The target is bacterial phosphoribosylglycinamide formyltransferase.

Target sequence: MHINELKNFDSKADYERKIIEWLTAEKVEWIVLAGYMKLIGDHILNAYDRRILNIHPSLLPKFKGKDAIGQAFDSGETVTGTTVHYVDSGMDTGEIIEQRSCKIYPDDTKEQLEERIKEIEHQLYPEVIAKIIQ

Starting binder sequence: MSEIEIDLDELEEIVPFKKGFKGNRKRVAIFYEGDKKLAKLIMRALAESGVNRFQVIFDEPDEETGEEELRELRIVVKPQ

A model of the two together, with the target as the first chain:
């Protein structure tokens, strides 16, 4: 088991360089992001063009960025969902692969909506990953 | 670098394999934070599709300090 601690690097660029060395040495072909909020830098983006997947808890392009579930919960909308997409240099802007919707009920708490979206993510993301990474 | 205790029983439950399956040789890095169950479901789906090597990178707070620590696991699944 090999563990890298972020605090052991002088800069984010040093961290990204080490990650690229590791990915290269292990001959990694696909990167799958699941709730990972740290930025993927230009070096990784260039090396893995259309090989980086992410899941975002909204129906993109709606509610990009931080706390998408809270944004949807506070919006007055009755539908939200989750999106699987390729990662590009923007935040939540890459090509959409698949989406799945769910309802926002008037009596929901934020926690109930979060759990409903999590259940969808647990079904959707493995399904899409298995289809794409064949 | 910090060590992560791996639940070997849990690992065996989430990474099934089929004898005679012609797995692809794809190697996948999984970066996750906060939803360990989703990461395990992803590994299971990949293993069922024939991916037998994973790199898992994740953040987890240190129980003593509360600081986020980036961790990496190397997982190899062999056919039964």

All structures and outcomes described here are model predictions, untested by experiment.

## Candidate 1: Y32A/E33L/K37R

In the binder's first strand, Y32 packed against target A34 and E33 paired with its backbone; K37, in the second helix, rested on target H122. The candidate was inferior to the template, initially the starting design, by the score. R37 kept its contact and L33 reached target G35 and Y36, but A32 only grazed A34 and the backbone pairing there disappeared. A loosened strand end was a plausible cause.

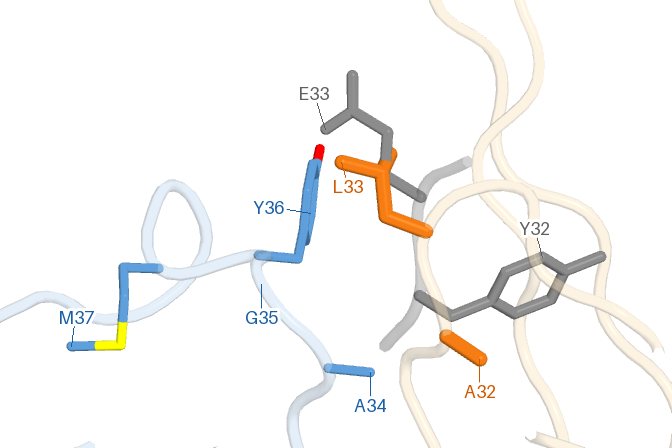
E33L and Y32A near target A34, G35 and Y36, with old side chains gray, new ones orange and target residues blue. Here and below, any dashes link polar atoms that lie close in one sampled model; the text counts only contacts that most of the models share.

## Candidate 2: E3D/A29D/L73R

Binder E3 had no stable partner, first-strand A29 touched target V28 and paired with W30 and V32, and third-strand L73 touched target M1. The modelled interface deteriorated. D29 kept the pairing but lay against target L23 and V28, while D3 and R73 made no lasting contact. Placing a carboxylate among hydrophobic side chains may have been costly, as may losing the leucine contact.

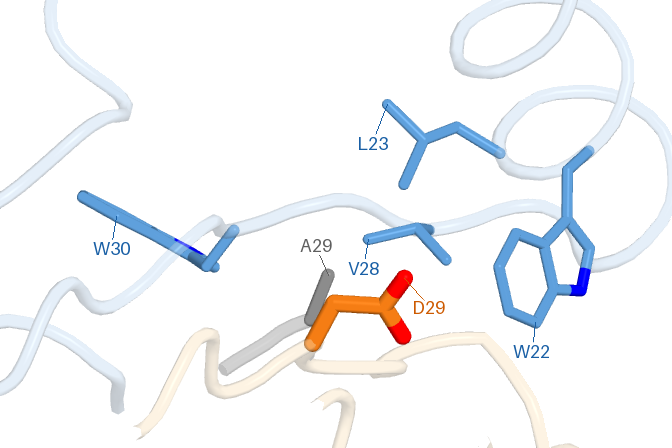
A29D with target L23, V28 and W30.

## Candidate 3: E33K/E72R

Binder E33 paired with target A34, while third-strand E72 hydrogen-bonded to target N4 and leaned on W22. The score was essentially unchanged, and the template stayed. K33 preserved the pairing and R72 the W22 contact, though not the N4 bond. Neither negative charge appeared essential.

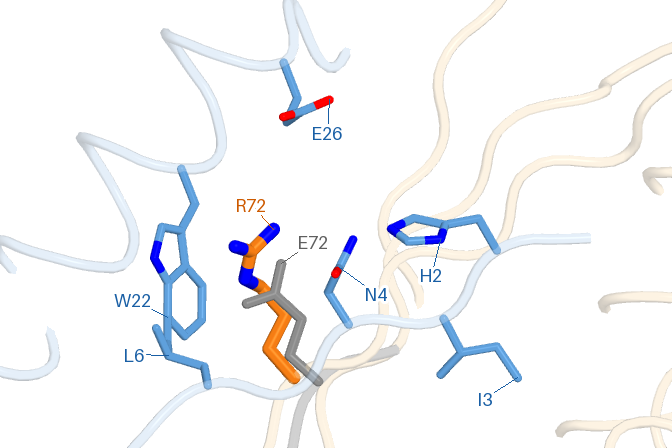
E72R with target N4 and W22.

## Candidate 4: K26L/F31Y/I42E

Binder loop residue K26 hydrogen-bonded to the backbone of target Q134, first-strand F31 packed among target I19, I31, L33 and Y36, and helical I42 covered target V32, Y125 and I129. The calculation disfavored the candidate. L26 lost the hydrogen bond, Y31 gained L39 but left I19 and I31, and E42 left V32. Backbone pairing at target A34 also vanished. Added polarity in hydrophobic sites probably contributed.

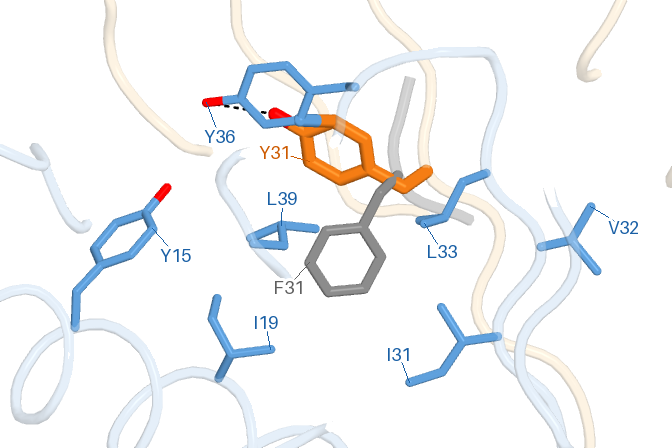
F31Y with target I19, I31, L33, Y36 and L39.

## Candidate 5: L46M/E67R/E69D

The binder's helical L46 packed on target I129 and I133. In its third strand, E67 formed a salt bridge with target K7, and E69 sat near the similarly charged target E5. This combination scored as inferior. M46 retained only I129, and neither R67 nor D69 found a steady partner. The lost packing and salt bridge may have outweighed any relief from repulsion.

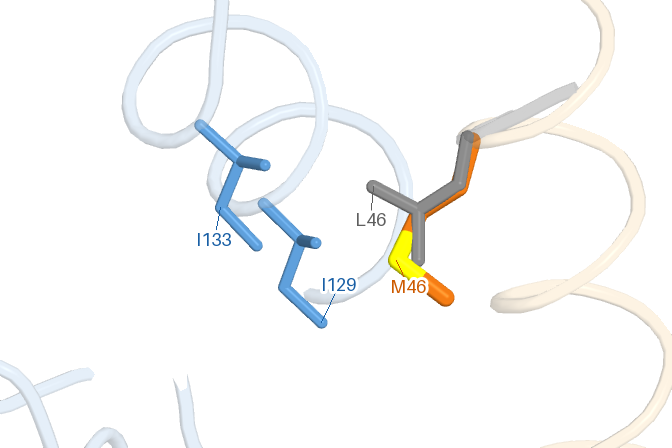
L46M with target I129 and I133.

## Candidate 6: M1K/A29L/K37E

Binder M1 brushed target H2, A29 touched target V28, and K37 lay on target H122. The calculation registered no real difference, so the template was retained. K1 had no stable contact, E37 still met H122, and L29 packed on target L23 and I31 with its backbone pairing intact. Position 29 apparently had room for a larger nonpolar group.

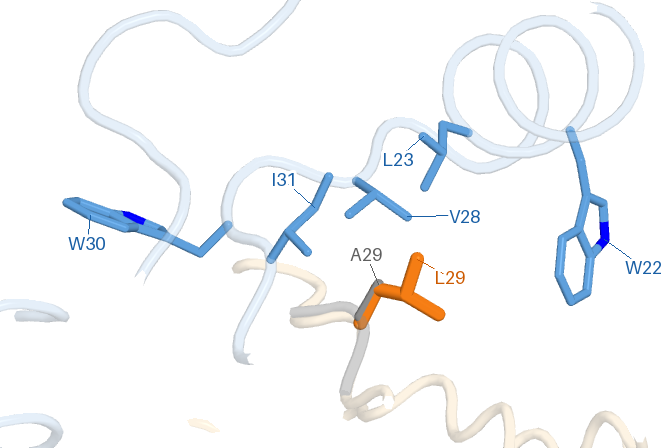
A29L with target L23, V28 and I31.

## Candidate 7: L41M/E67D/L70E

Binder L41, in the second helix, touched target H122, E67 bridged to target K7, and third-strand L70 packed on target Y15. The modelled interface deteriorated. M41 stayed on H122, but the shorter D67 lost the bridge and E70 exchanged Y15 for target L6. Either loss could have loosened the third strand.

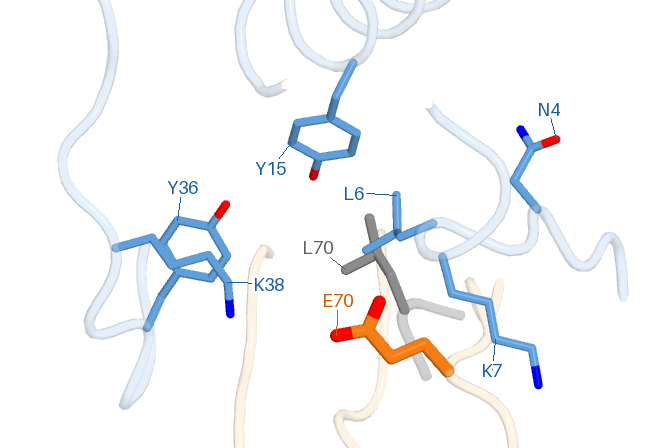
L70E with target L6, K7 and Y15.

## Candidate 8: Q55L/R74K

The binder's second-strand Q55 touched target W22, and third-strand R74 touched target H2 and formed a salt bridge with E26. The candidate was superior by the score and became the template. L55 spread across target W22, L23, E26 and V28, K74 kept the bridge, and binder L70 gained target I19 and W22. Leucine probably suited this largely nonpolar patch better than an amide, although the substitutions were not tested separately.

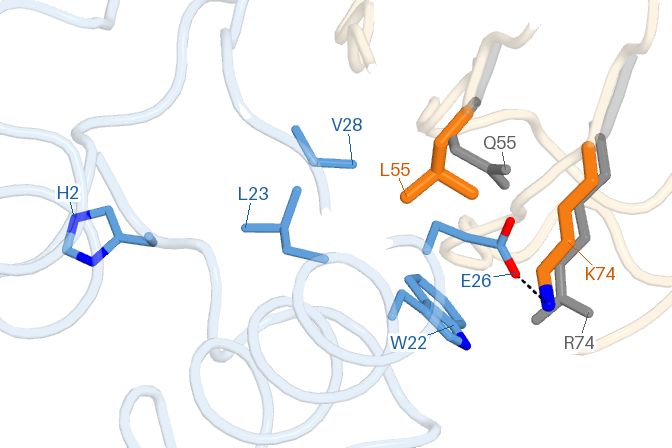
Q55L and R74K with target W22, L23, E26 and V28.

## Candidate 9: I30F/Y32I/L46E

Binder I30, in the first strand, grazed target V32, Y32 packed on target A34, and L46 covered target I129 and I133. The calculation strongly disfavored these changes. F30 packed on V32 and I32 on A34, but E46 scarcely reached I129, and the binder shifted. A charge facing the target's isoleucines was a likely liability.

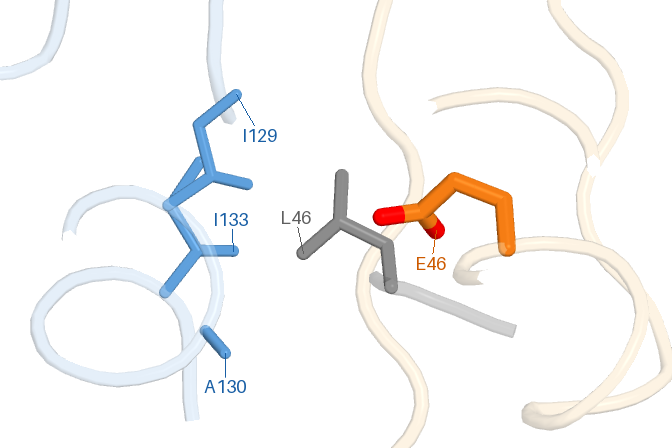
L46E with target I129, A130 and I133.

## Candidate 10: E33H/I42F/L70H

In this template, binder E33 bonded to target A34, M37 and K38, I42 packed on target V32, Y125, P126 and I129, and L70 on target Y15, I19 and W22. The modelled interface deteriorated sharply. H33 kept only the A34 pairing, while F42 added A34 to its packing. H70 hydrogen-bonded to Y15 but left I19 and W22, suggesting that a polar bond was a poor exchange for hydrophobic coverage.

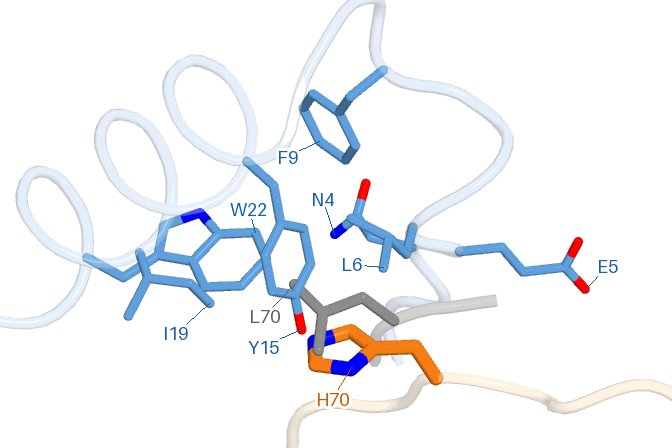
L70H with target Y15, I19 and W22.

## Candidate 11: D35L/L41M/E67D

Binder loop residue D35 hydrogen-bonded to target H122 despite the nearby negative charge of target E121. L41 also touched H122, and E67 now only skimmed target K7. The result was far inferior by the score. The binder moved, with L35 on target G35, M41 still on H122 and D67 unengaged. The aspartate's hydrogen bond may have helped position the adjoining helix.

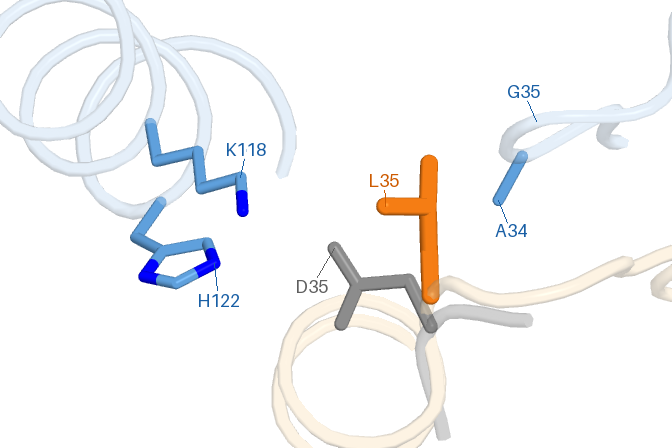
D35L with target G35 and H122.

## Candidate 12: K26Q/E72K

Binder K26 touched target I133 and bonded to the Q134 backbone, while E72 rested on target W22. The score stayed about level, and neither substitution was kept. Q26 preserved the backbone bond and added one to target W30; K72 remained on W22. An uncharged polar group seemed sufficient at position 26.

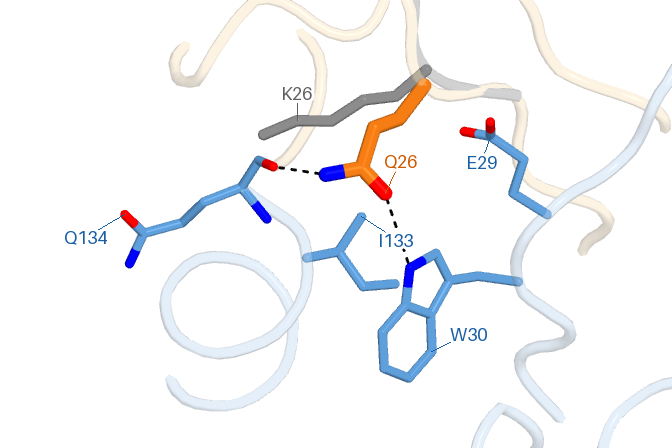
K26Q with target W30, I133 and Q134.

## Candidate 13: I30V/D59S

Binder I30 made glancing contact with target V32, and second-strand D59 formed a salt bridge with target K38. The calculation was indifferent, leaving the template in place. V30 was equally peripheral, and S59 hydrogen-bonded to K38. The salt bridge thus appeared replaceable.

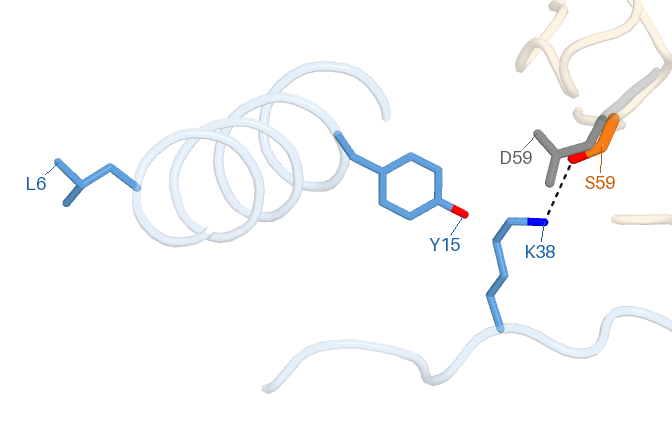
D59S with target Y15 and K38.

## Candidate 14: R27I/Y32R/L70M

The binder's first-strand R27 bonded to the backbone of target E26, E29 and W30. Y32 touched target A34, and L70 lay across target Y15, I19 and W22. The candidate was heavily disfavored. In a shifted pose, I27 lost those bonds, R32 hardly touched the target, and M70 paired with target L6 but packed only on Y15. Disrupted pairing at both ends of the first strand likely mattered.

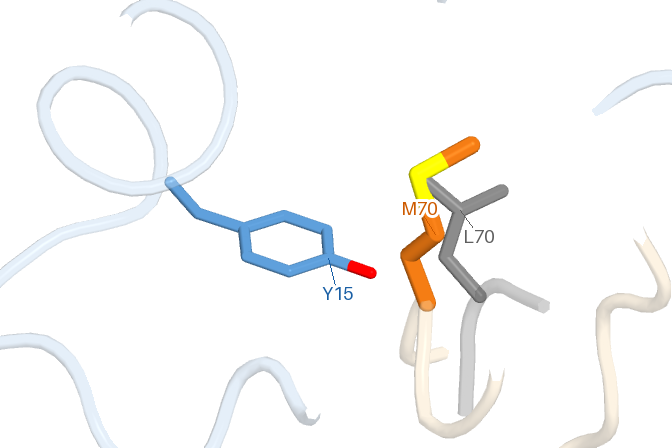
L70M near target Y15, with the old binder laid onto the new pose.

## Candidate 15: K26L/F31W/Y32W

Binder K26 bonded to target Q134, F31 sat among target I19, L23, I31, L33 and Y36, and Y32 met target A34. By the score, the candidate was inferior. W31 extended to target Y15, I40 and I44, but W32 only brushed A34 and L26 again lacked the Q134 bond. Those losses, or crowding by the tryptophans, may have offset the wider packing.

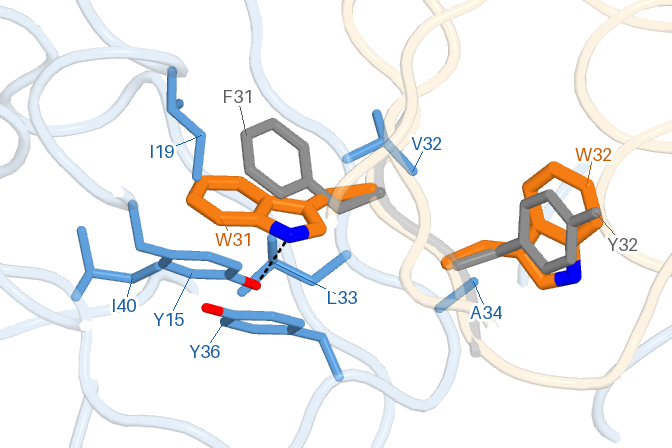
F31W and Y32W with target Y15, I19, A34, Y36 and I40.

## Candidate 16: K26Q/F31L/D59R

Binder K26 held the target Q134 backbone, F31 occupied the hydrophobic site around target I31, L33 and Y36, and D59 bridged to target K38. The modelled interface improved, and this candidate became the template. Q26 kept the bond and packed on target W30. L31 retained I31, L33 and Y36, R59 traded the bridge for packing on Y36, and binder I57 gained target I19. Since K26Q had been neutral alongside E72K, the smaller residue at 31 or the arginine may have been responsible, though neither was isolated.

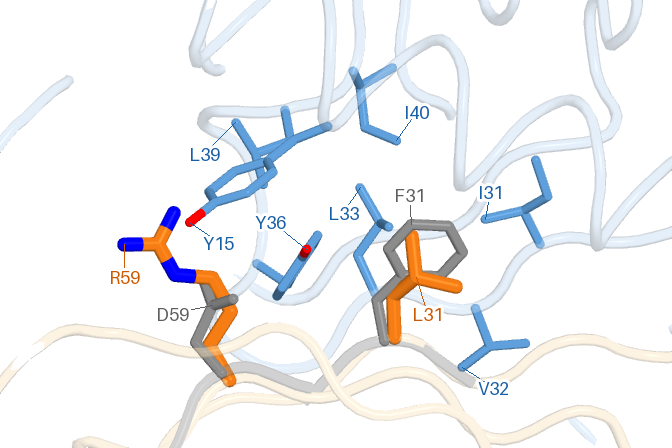
F31L and D59R with target I31, L33 and Y36.

## Candidate 17: R27K/L55M/L70F

Binder R27 bonded along the target's E26–W30 stretch, L55 covered target W22, L23, E26 and V28, and L70 now touched target Y15, K18, I19, W22 and Y36. The calculation disfavored the candidate by a wide margin. The binder shifted: K27 kept its strand pairing but lost the E26 bond, M55 held only W22 and L23, and F70 had no steady contact. Shape, beyond charge or hydrophobicity, seemed to matter.

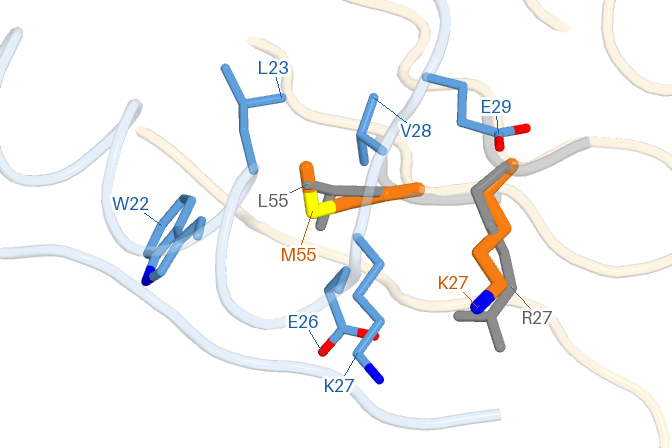
R27K and L55M with target W22, L23, E26 and V28.

## Candidate 18: I42Y/E68L

Binder I42 packed on target V32, Y125 and I129, and third-strand E68 hydrogen-bonded through its backbone to target Y15. The modelled interface deteriorated greatly. L68 kept that bond, but Y42 exchanged V32 and I129 for A34 and P126, and the binder's E33–A34 and D35–H122 bonds to the target disappeared. The bulky ring may have pushed the helix and strand end out of place.

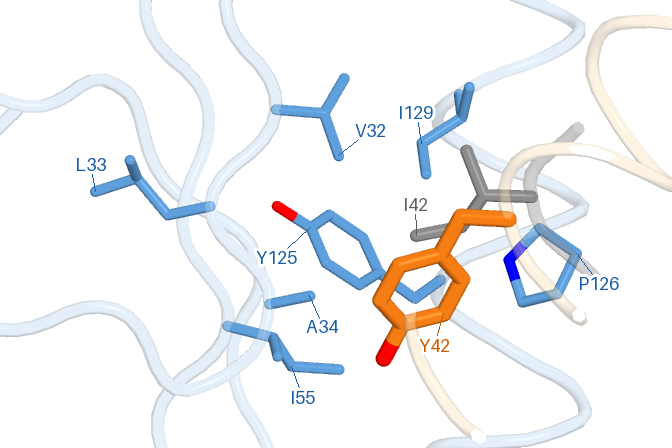
I42Y with target V32, A34, Y125, P126 and I129.

## The resulting design

Candidate 16 was the best overall, carrying K26Q/F31L/Q55L/D59R/R74K. It was far superior to the start by the score, and its interface was predicted with confidence.

Final binder sequence: MSEIEIDLDELEEIVPFKKGFKGNRQRVAILYEGDKKLAKLIMRALAESGVNRFLVIFREPDEETGEEELRELKIVVKPQ

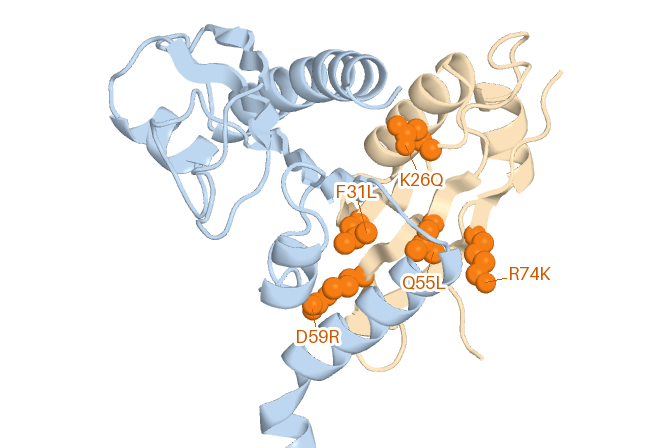
The final complex, with the target pale blue, the binder pale orange and side chains that differ from the start as orange spheres.

The predictions favored a binder whose first strand, through positions 27, 29, 31 and 33, paired with the target backbone from E29 to A34. Hydrophobic side chains flanked this pairing, although grouped substitutions left individual contributions uncertain. On one side, L31 met target I31, L33 and Y36, while L55, I57 and L70 covered the target helix bearing Y15, I19 and W22. On the other, L38, I42 and L46 packed against target Y125, P126, I129 and I133.

At the edges, the calculations favored keeping a hydrogen-bond donor at 26 for target Q134, R27 for the E26 backbone, D35 for H122 and a positive residue at 74 for E26. Binder positions 37, 59 and 72 tolerated charge reversal. The changes to avoid, judging by the disfavored candidates, were acidic residues at 29, 42, 46 or 70, aromatic rings at 42 or 70, larger rings at 31, and replacement of Y32.